# Antibody Fv variants against a DUF1902 domain-containing protein

The target is a DUF1902 domain-containing protein from Eremococcus coleocola.

Target sequence: MYYYFEKNKGKWHVKLDGKDKDLLDSFLQVEGASFADLIMDAIQEVKTSRQKSEFSGNTFSLNLDSNQALISDELGEQEIKLTSQDFISIFLFWSRLSRR

Starting Fv, numbered sequentially along each chain: VH: QVQLQQSDAELVKPGASVKISCKASGYTSINNRMHWAKQKPEQGLEWIGYINLENGNTKYNEKFKGKATLTADKSSSTAYMQLNSLTSEDSAVYFCKRHLKPHWGQGTTLTVSS VL: DIQMTQSPASLSVSVGETVTITCRASENIGYNVAWYQQKQGKSPQLLVYAAYRRKDGVPSRFSGSGSGTQYSLKINSLQSEDFGSYYCQHLNINRWTFGGGTRLEIK

A model of the two together, with the target as the first chain:
Amino acid sequence: MYYYFEKNKGKWHVKLDGKDKDLLDSFLQVEGASFADLIMDAIQEVKTSRQKSEFSGNTFSLNLDSNQALISDELGEQEIKLTSQDFISIFLFWSRLSRR
Amino acid sequence: QVQLQQSDAELVKPGASVKISCKASGYTSINNRMHWAKQKPEQGLEWIGYINLENGNTKYNEKFKGKATLTADKSSSTAYMQLNSLTSEDSAVYFCKRHLKPHWGQGTTLTVSS
Amino acid sequence: DIQMTQSPASLSVSVGETVTITCRASENIGYNVAWYQQKQGKSPQLLVYAAYRRKDGVPSRFSGSGSGTQYSLKINSLQSEDFGSYYCQHLNINRWTFGGGTRLEIK
Repeated sequence: MYYYFEKNKGKWHVKLDGKDKDLLDSFLQVEGASFADLIMDAIQEVKTSRQKSEFSGNTFSLNLDSNQALISDELGEQEIKLTSQDFISIFLFWSRLSRR
Repeated sequence: QVQLQQSDAELVKPGASVKISCKASGYTSINNRMHWAKQKPEQGLEWIGYINLENGNTKYNEKFKGKATLTADKSSSTAYMQLNSLTSEDSAVYFCKRHLKPHWGQGTTLTVSS
Repeated sequence: DIQMTQSPASLSVSVGETVTITCRASENIGYNVAWYQQKQGKSPQLLVYAAYRRKDGVPSRFSGSGSGTQYSLKINSLQSEDFGSYYCQHLNINRWTFGGGTRLEIK
């Protein structure tokens, strides 16, 4: 998966190569800052137990297992799938950028 | 498609209790919270609280603690709200709403009169 | 608890005009805002969520904006079917807070 980060109006955004894929960025902006610790708990649960984990935020949800991350926007009837490795890498890097 | 069906309108006397139901269909186990809201005639919406349909955990708006009791029947995917010690201030339309789902229940009108 | 102060409380406008409804949150709420339209006697209908994401099927004349503590719903070129009540909502996994509402009436 091709992606990069850019800073816009003081916030770090992820950009994905492909058709309209702003859902991951929306998840980071809406849920990431408020619930970083809970999302990290879900990541850690998968890494230690190798079982599924779930996070439901204010607007979006994350289903994570050892192979796949599914981010869902049920209000907009859309979702994005990516590998768990890509999601975890993107989230960890985004979190480090956003704490600076 | 998610649908929420609420119980019929109620006409009750002051001091009584009422139990309103909200049956969910077409749901997965994720996002199991069922929220409740109150709307008095010609007024805005107030959040009452939620119940998790899977495990029964609740969260209440402090204003409604003691007034509202939320319960659920997991096997039927039905949430219940009991309202106690009814007064005319409880006359309203009550809505249920699933967490992270776009549709509201149709509303249940409660009229408290002597 | 977060307060959502919605304004104006009511508005009388003509078809074709542009309207902006605002909500001010008592603290930064990080785009956790939804906007609803409600017709009398009906359930609220979702228009916009996550501050700026329009629900599928909602006309493009509706748009949301804002950040931090201030959020807006804009309705361009009002249509006759747009009259009714509008509510903002702060969404949090442990609590919802609604704005006081805006009644939009035909002039």

Nothing was tested in the laboratory, and all structures and effects on binding are computed predictions.

## 1. Light-chain I93P

Our model suggested that light-chain I93P, in CDR-L3, hindered recognition of the target. Ile93 had rested against target Phe35, Gly57 and Asn58, and its backbone had hydrogen-bonded to Asn58. Proline kept Phe35 and reached target Leu38 but lost the Gly57 and Asn58 contacts. Its ring restricts the backbone and removes the amide hydrogen, which probably cost more than new contacts elsewhere repaid.

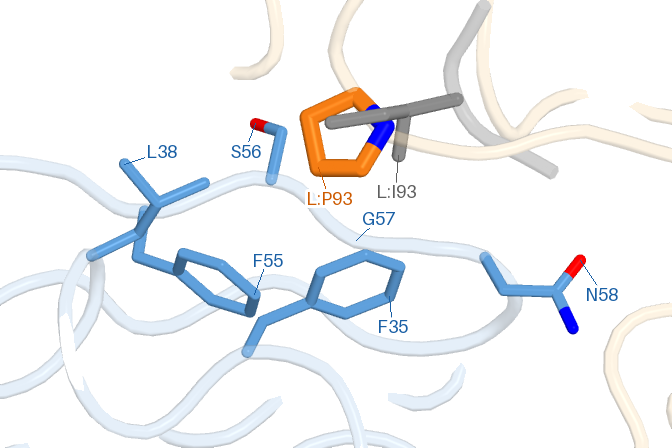
Light-chain I93P near target Phe35, Gly57 and Asn58, with the old side chain gray, the new one orange and target residues blue. Throughout, dashed lines are the polar contacts of just the one model drawn; some don't hold up in repeat predictions, and the text doesn't count them.

## 2. Light-chain Y49L

With the light-chain framework edit Y49L, the binder was expected to bind less avidly than the incumbent, the best design so far. Tyr49 had lain against target Thr59, Asp73, Leu75 and Gly76, hydrogen-bonding to Asp73 and the Gly76 backbone. Leucine touched target Thr59, Glu74 and Leu75, but its side chain cannot form hydrogen bonds, a likely source of the loss.

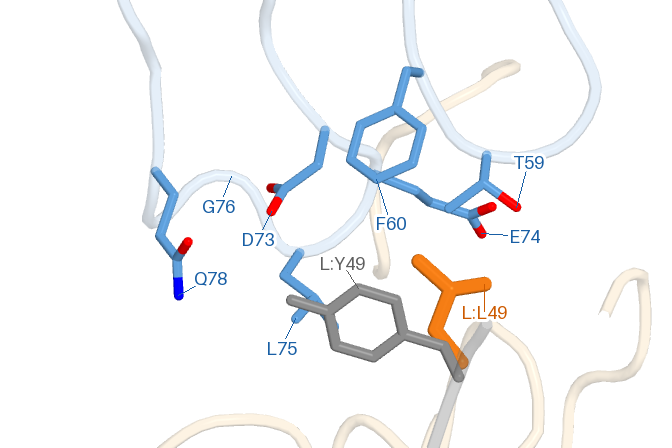
Light-chain Y49L with target Thr59, Asp73, Glu74, Leu75 and Gly76.

## 3. Light-chain K55W

Predicted binding by the light-chain K55W variant trailed that of the incumbent. Lys55, in CDR-L2, had only grazed target Leu75 and Glu77. Tryptophan settled against Leu75, but light-chain Tyr49 lost its packing with target Gly76, and light-chain Arg53 its salt bridge to target Asp22. The bulky indole may have gained its contact at its neighbours' expense.

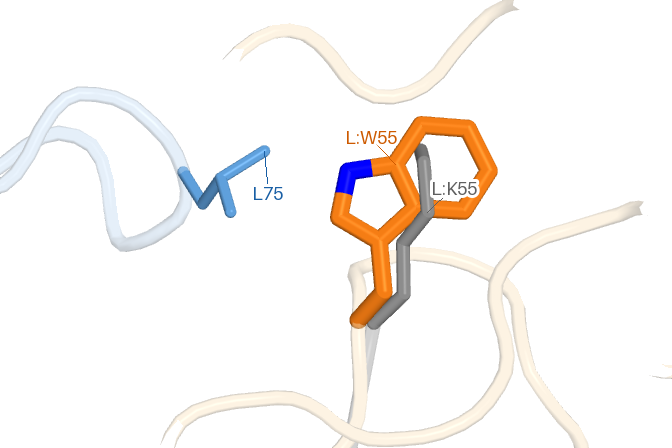
Light-chain K55W beside target Leu75, with the old binder laid onto the new pose.

## 4. Light-chain I93V

The binder was changed by light-chain I93V, and the predicted result was enhanced binding. Valine gave up packing with target Phe35 and Asn58 but, unlike proline, retained the Gly57 contact and the backbone hydrogen bond to Asn58. Light-chain Asn92 gained a hydrogen bond to target Asn58, and heavy-chain His99 gained one to that residue's backbone. The smaller side chain plausibly let this target loop seat better. This variant became the incumbent.

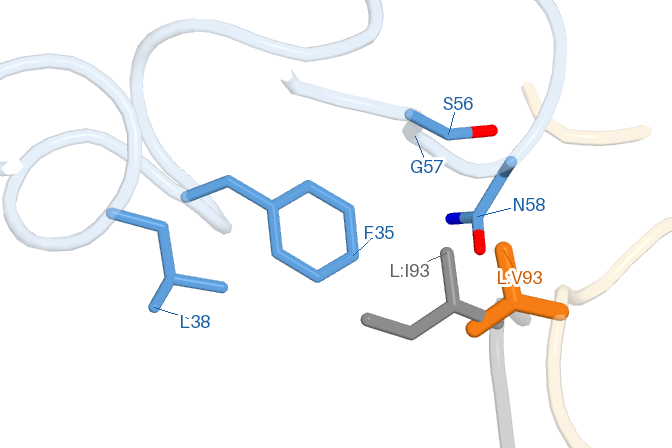
Light-chain I93V with target Phe35, Gly57 and Asn58.

## 5. Light-chain Y49K

With light-chain Y49K engineered in, the target was predicted to find the binder a far looser partner. The model could not place the variant reliably, so no new contacts could be read. Lysine might seem a match for target Asp73, but its flexible, charged chain was probably a poor substitute for a ring lying against target Thr59 and Leu75.

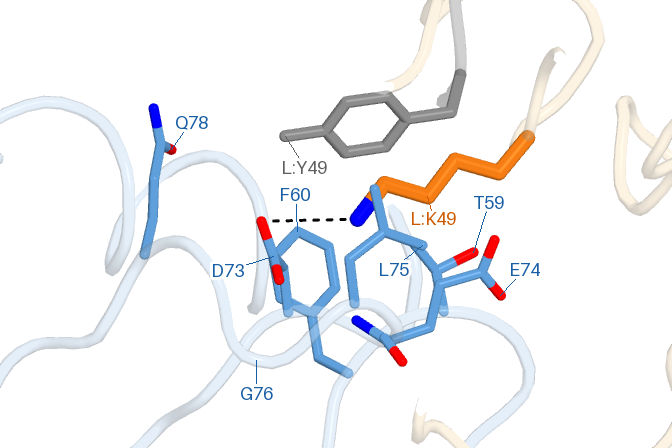
Light-chain Y49K with target Thr59, Asp73, Leu75 and Gly76.

## 6. Heavy-chain I30L

The model suggested that heavy-chain I30L, in CDR-H1, weakened recognition. Ile30 had contacted Ser61 and Asn63 on a target strand, whereas leucine touched target Glu54 instead. Light-chain Asn92 also lost its hydrogen bond to target Asn58. Because the two side chains are isomers, the loss probably reflected shape, with leucine's branch directed away from Ser61.

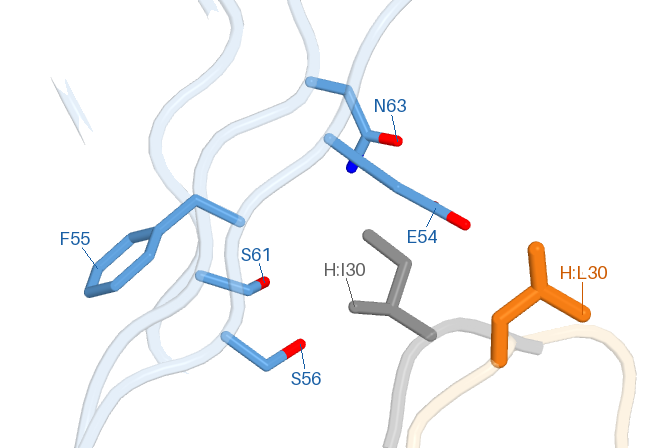
Heavy-chain I30L with target Glu54, Ser61 and Asn63.

## 7. Light-chain Y49R

The binder with light-chain Y49R was expected to bind far less avidly than the incumbent. As with lysine, its placement on the target was too uncertain to interpret. Arginine offers a flat group and hydrogen-bond donors, yet these apparently could not replace tyrosine's combination of aromatic packing and a bond to target Asp73.

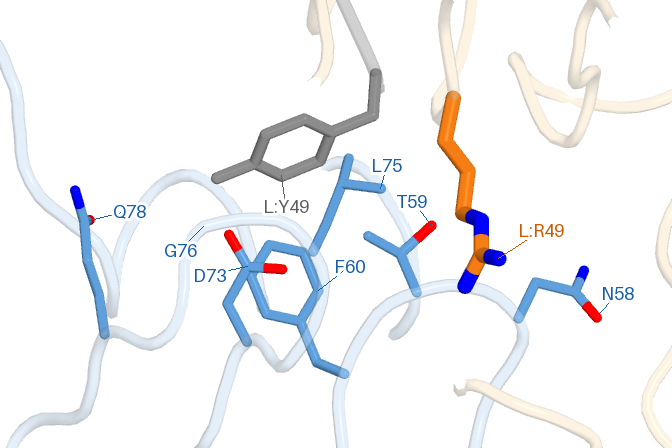
Light-chain Y49R with target Thr59, Asp73, Leu75 and Gly76.

## 8. Heavy-chain L100M

Computed binding by the heavy-chain L100M variant surpassed that of the incumbent. Leu100, in CDR-H3, had leaned on target Thr59. Methionine kept that contact, reached target Phe60 and formed a backbone-to-backbone hydrogen bond with target Leu75. Heavy-chain Ile30 also picked up target Glu54. The longer, unbranched side chain probably fitted better between the target's loops, letting the backbones meet. This variant, carrying light-chain I93V as well, became the incumbent.

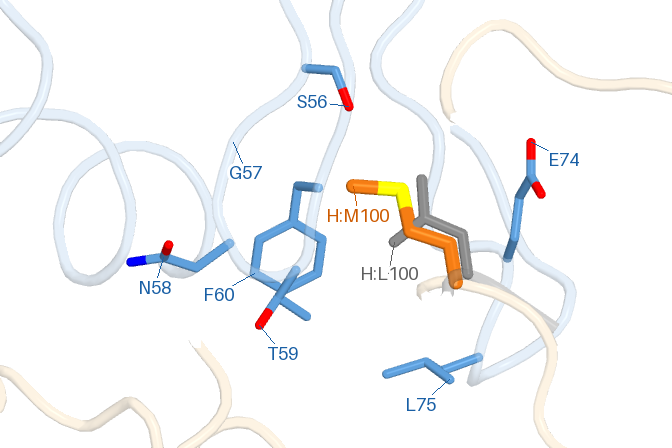
Heavy-chain L100M with target Thr59, Phe60 and Leu75.

## 9. Heavy-chain I30V

The next edit was heavy-chain I30V, and no net effect on binding was predicted. In the new incumbent, Ile30 contacted target Glu54, Ser56 and Ser61. Valine, which branches at the same carbon, kept Glu54 and Ser61, so the packing against Ser56 appeared dispensable. The edit was not retained.

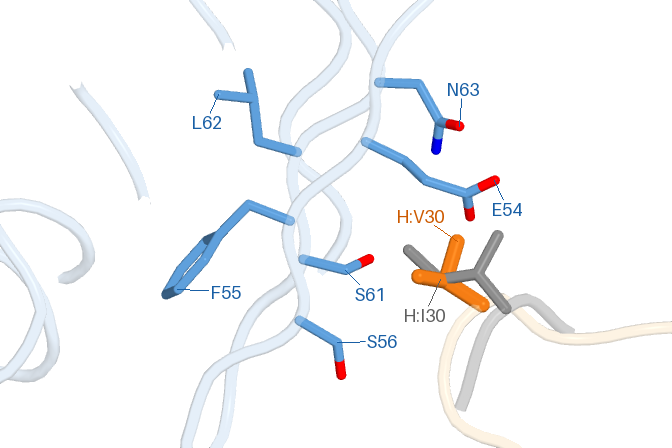
Heavy-chain I30V with target Glu54, Ser56 and Ser61.

## 10. Light-chain R53H

Given light-chain R53H, the target was expected to find the binder an essentially unchanged partner. Arg53, in CDR-L2, had hydrogen-bonded to target Ser26 and Gln78, touched Phe60 and formed a salt bridge with Asp73. Histidine kept only the Ser26 bond. The contacts did not explain why so much could be lost so cheaply, although exposed salt bridges often contribute little. Arginine stayed.

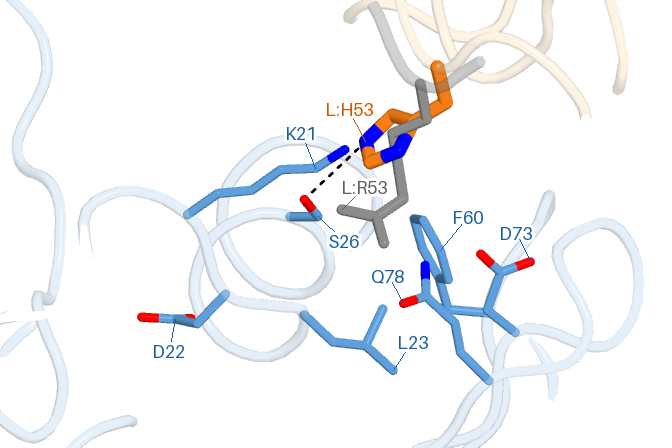
Light-chain R53H with target Ser26, Phe60, Asp73 and Gln78.

## 11. Light-chain Y49L

Our model suggested that light-chain Y49L, now made in the current incumbent, severely hindered recognition. Leucine touched target Thr59 and Leu75 but again lacked the hydrogen bonds to Asp73 and Gly76. The binder shifted on the target: heavy-chain Ile30 left target Glu54 and Ser61, and heavy-chain His99 lost its bond to the target Asn58 backbone. Tyrosine thus seemed to help position both chains.

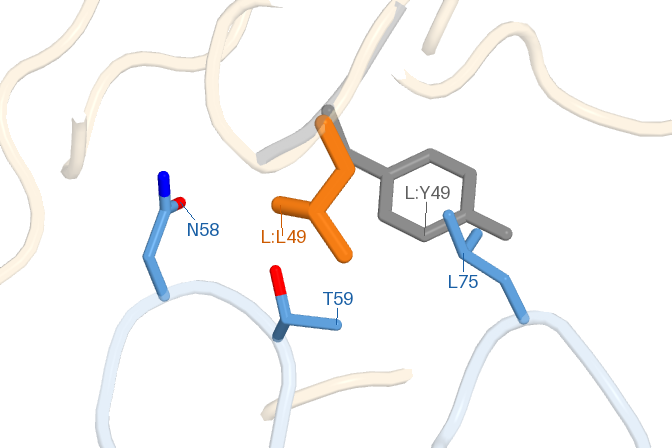
Light-chain Y49L with target Asn58, Thr59 and Leu75, the old binder laid onto the new pose.

## 12. Heavy-chain S29H

The binder with heavy-chain S29H was predicted to bind less avidly than the incumbent. Ser29, in CDR-H1, had hydrogen-bonded to target Glu74, whereas histidine merely brushed target Glu54. The imidazole was probably too large to reproduce the short hydroxyl-to-carboxylate bond, and a contact between light-chain Val93 and target Phe35 did not compensate.

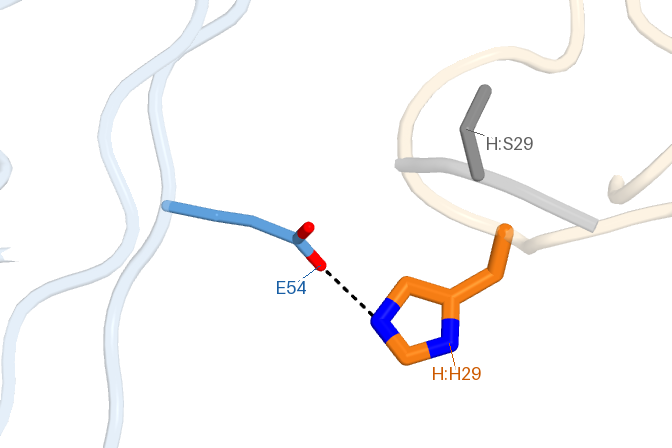
Heavy-chain S29H near target Glu54, with the old binder laid onto the new pose.

## 13. Light-chain Y49F

Modelled binding by the light-chain Y49F variant fell far behind that of the incumbent. No dependable arrangement of the complex emerged. Phenylalanine differs from tyrosine only in lacking the hydroxyl, so this variant pointed most directly to that group and its hydrogen bonding around target Asp73 and Gly76. An aromatic ring alone was apparently insufficient.

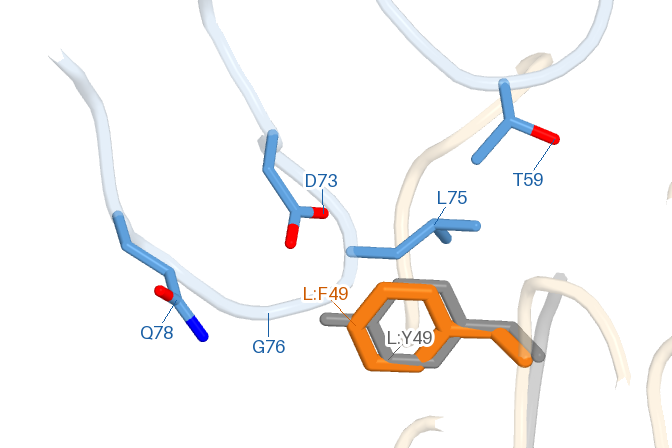
Light-chain Y49F laid onto the earlier design's pose, with target Thr59, Asp73, Leu75 and Gly76.

## 14. Heavy-chain I30H

The binder was altered by heavy-chain I30H, with no net change in predicted binding. Histidine kept target Ser61 and exchanged Glu54 and Ser56 for Glu74. Heavy-chain Asn31 lost its hydrogen bond to target Ser56, while light-chain Arg53 gained contact with target Leu23. These changes may have roughly cancelled, and the incumbent stood.

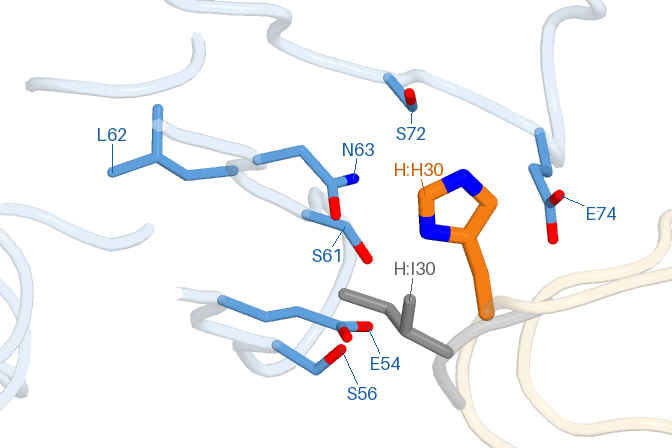
Heavy-chain I30H with target Glu54, Ser56, Ser61 and Glu74.

## 15. Heavy-chain I30Q

With heavy-chain I30Q introduced, the target was predicted to find the binder neither a tighter nor a looser partner. Glutamine contacted target Ser61 and hydrogen-bonded to Asn63, with the same changes elsewhere as histidine. Every tolerated replacement here kept Ser61, whereas leucine, tried in an earlier incumbent, did not. That contact may have mattered more than hydrophobicity. Isoleucine remained.

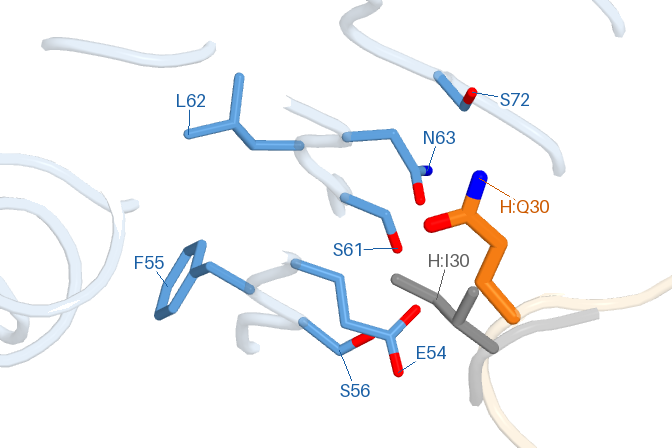
Heavy-chain I30Q with target Ser56, Ser61 and Asn63.

## 16. Heavy-chain P102D

The model suggested that heavy-chain P102D greatly impaired recognition. Pro102, in CDR-H3, had been only marginally in contact with target Glu74, Leu75 and Glu77, and aspartate just grazed Leu75. Heavy-chain Met100 gained contacts with target Ser56 and Gly57, while heavy-chain Asn31 lost its Ser56 bond. Direct contacts hardly explained so large a loss. Likely causes were a negative charge near the target's glutamates and the removal of proline's restraint on the loop.

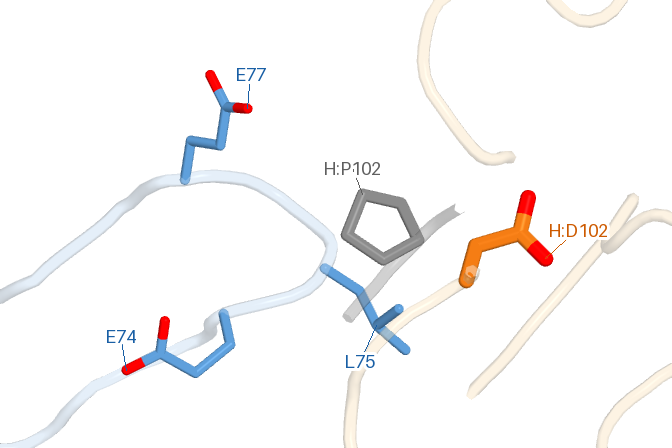
Heavy-chain P102D with target Glu74, Leu75 and Glu77.

## 17. Light-chain L91E

The binder with light-chain L91E was expected to bind far less avidly than the incumbent. Leu91, in CDR-L3, had lightly touched target Asn58, Thr59 and Leu75. Glutamate only skimmed Asn58, and heavy-chain Ile30 lost target Ser61. These small changes left the size of the effect unexplained, but a carboxylate without a partner may have been costly to shield from water.

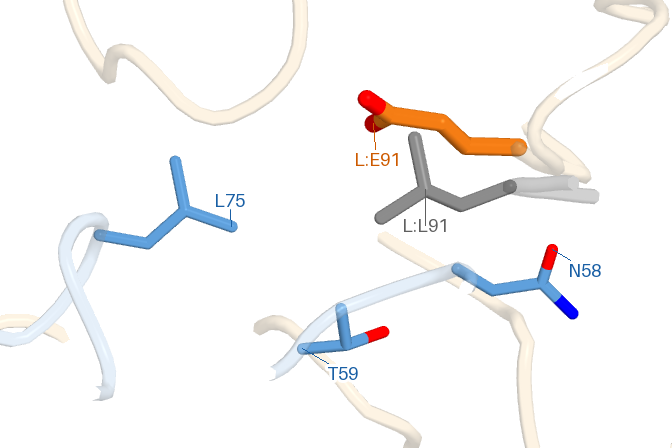
Light-chain L91E with target Asn58, Thr59 and Leu75.

## What the target wants from a binder

The best design was the variant from section 8, combining light-chain I93V with heavy-chain L100M. It was predicted to bind far better than the starting Fv, and its interface was modelled with confidence.

Final sequence: VH: QVQLQQSDAELVKPGASVKISCKASGYTSINNRMHWAKQKPEQGLEWIGYINLENGNTKYNEKFKGKATLTADKSSSTAYMQLNSLTSEDSAVYFCKRHMKPHWGQGTTLTVSS VL: DIQMTQSPASLSVSVGETVTITCRASENIGYNVAWYQQKQGKSPQLLVYAAYRRKDGVPSRFSGSGSGTQYSLKINSLQSEDFGSYYCQHLNVNRWTFGGGTRLEIK

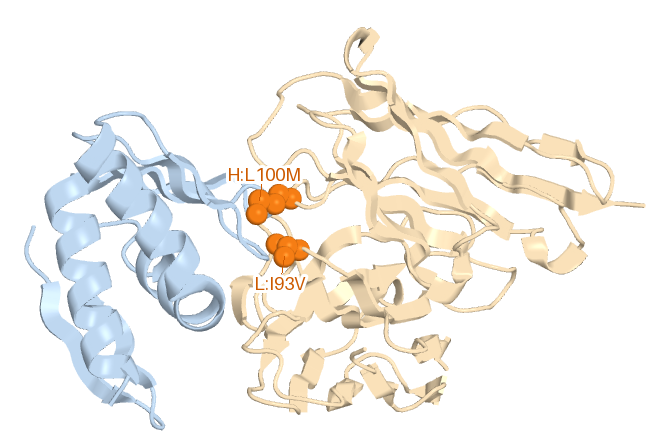
The final complex, with the target pale blue, the binder pale orange and side chains that differ from the start as orange spheres.

The predictions favored a binder that gripped the target loops spanning Gly57 to Phe60 and Glu74 to Gly76. Light-chain position 49 needed tyrosine, apparently for a ring against target Thr59 and Leu75 and a hydroxyl near Asp73 and Gly76. Heavy-chain position 100 preferred flexible, hydrophobic methionine, which reached target Phe60. Light-chain position 93 preferred a compact valine that preserved the backbone bond to target Asn58, a residue also held by light-chain Asn32 and Asn92 and heavy-chain His99.

Target Glu74 was met by the small hydroxyl of heavy-chain Ser29 and the positive charge of heavy-chain Lys101, although the latter was never varied. Heavy-chain position 30 accepted polar or nonpolar side chains that stayed against target Ser61, and light-chain position 53 accepted histidine as readily as arginine.

The predictions disfavored every replacement tried for light-chain Tyr49, along with proline at light-chain 93, leucine at heavy-chain 30, and added bulk at light-chain 55 or heavy-chain 29. They also weighed heavily against acidic side chains at heavy-chain 102 and light-chain 91, even though those positions made little direct contact with the target.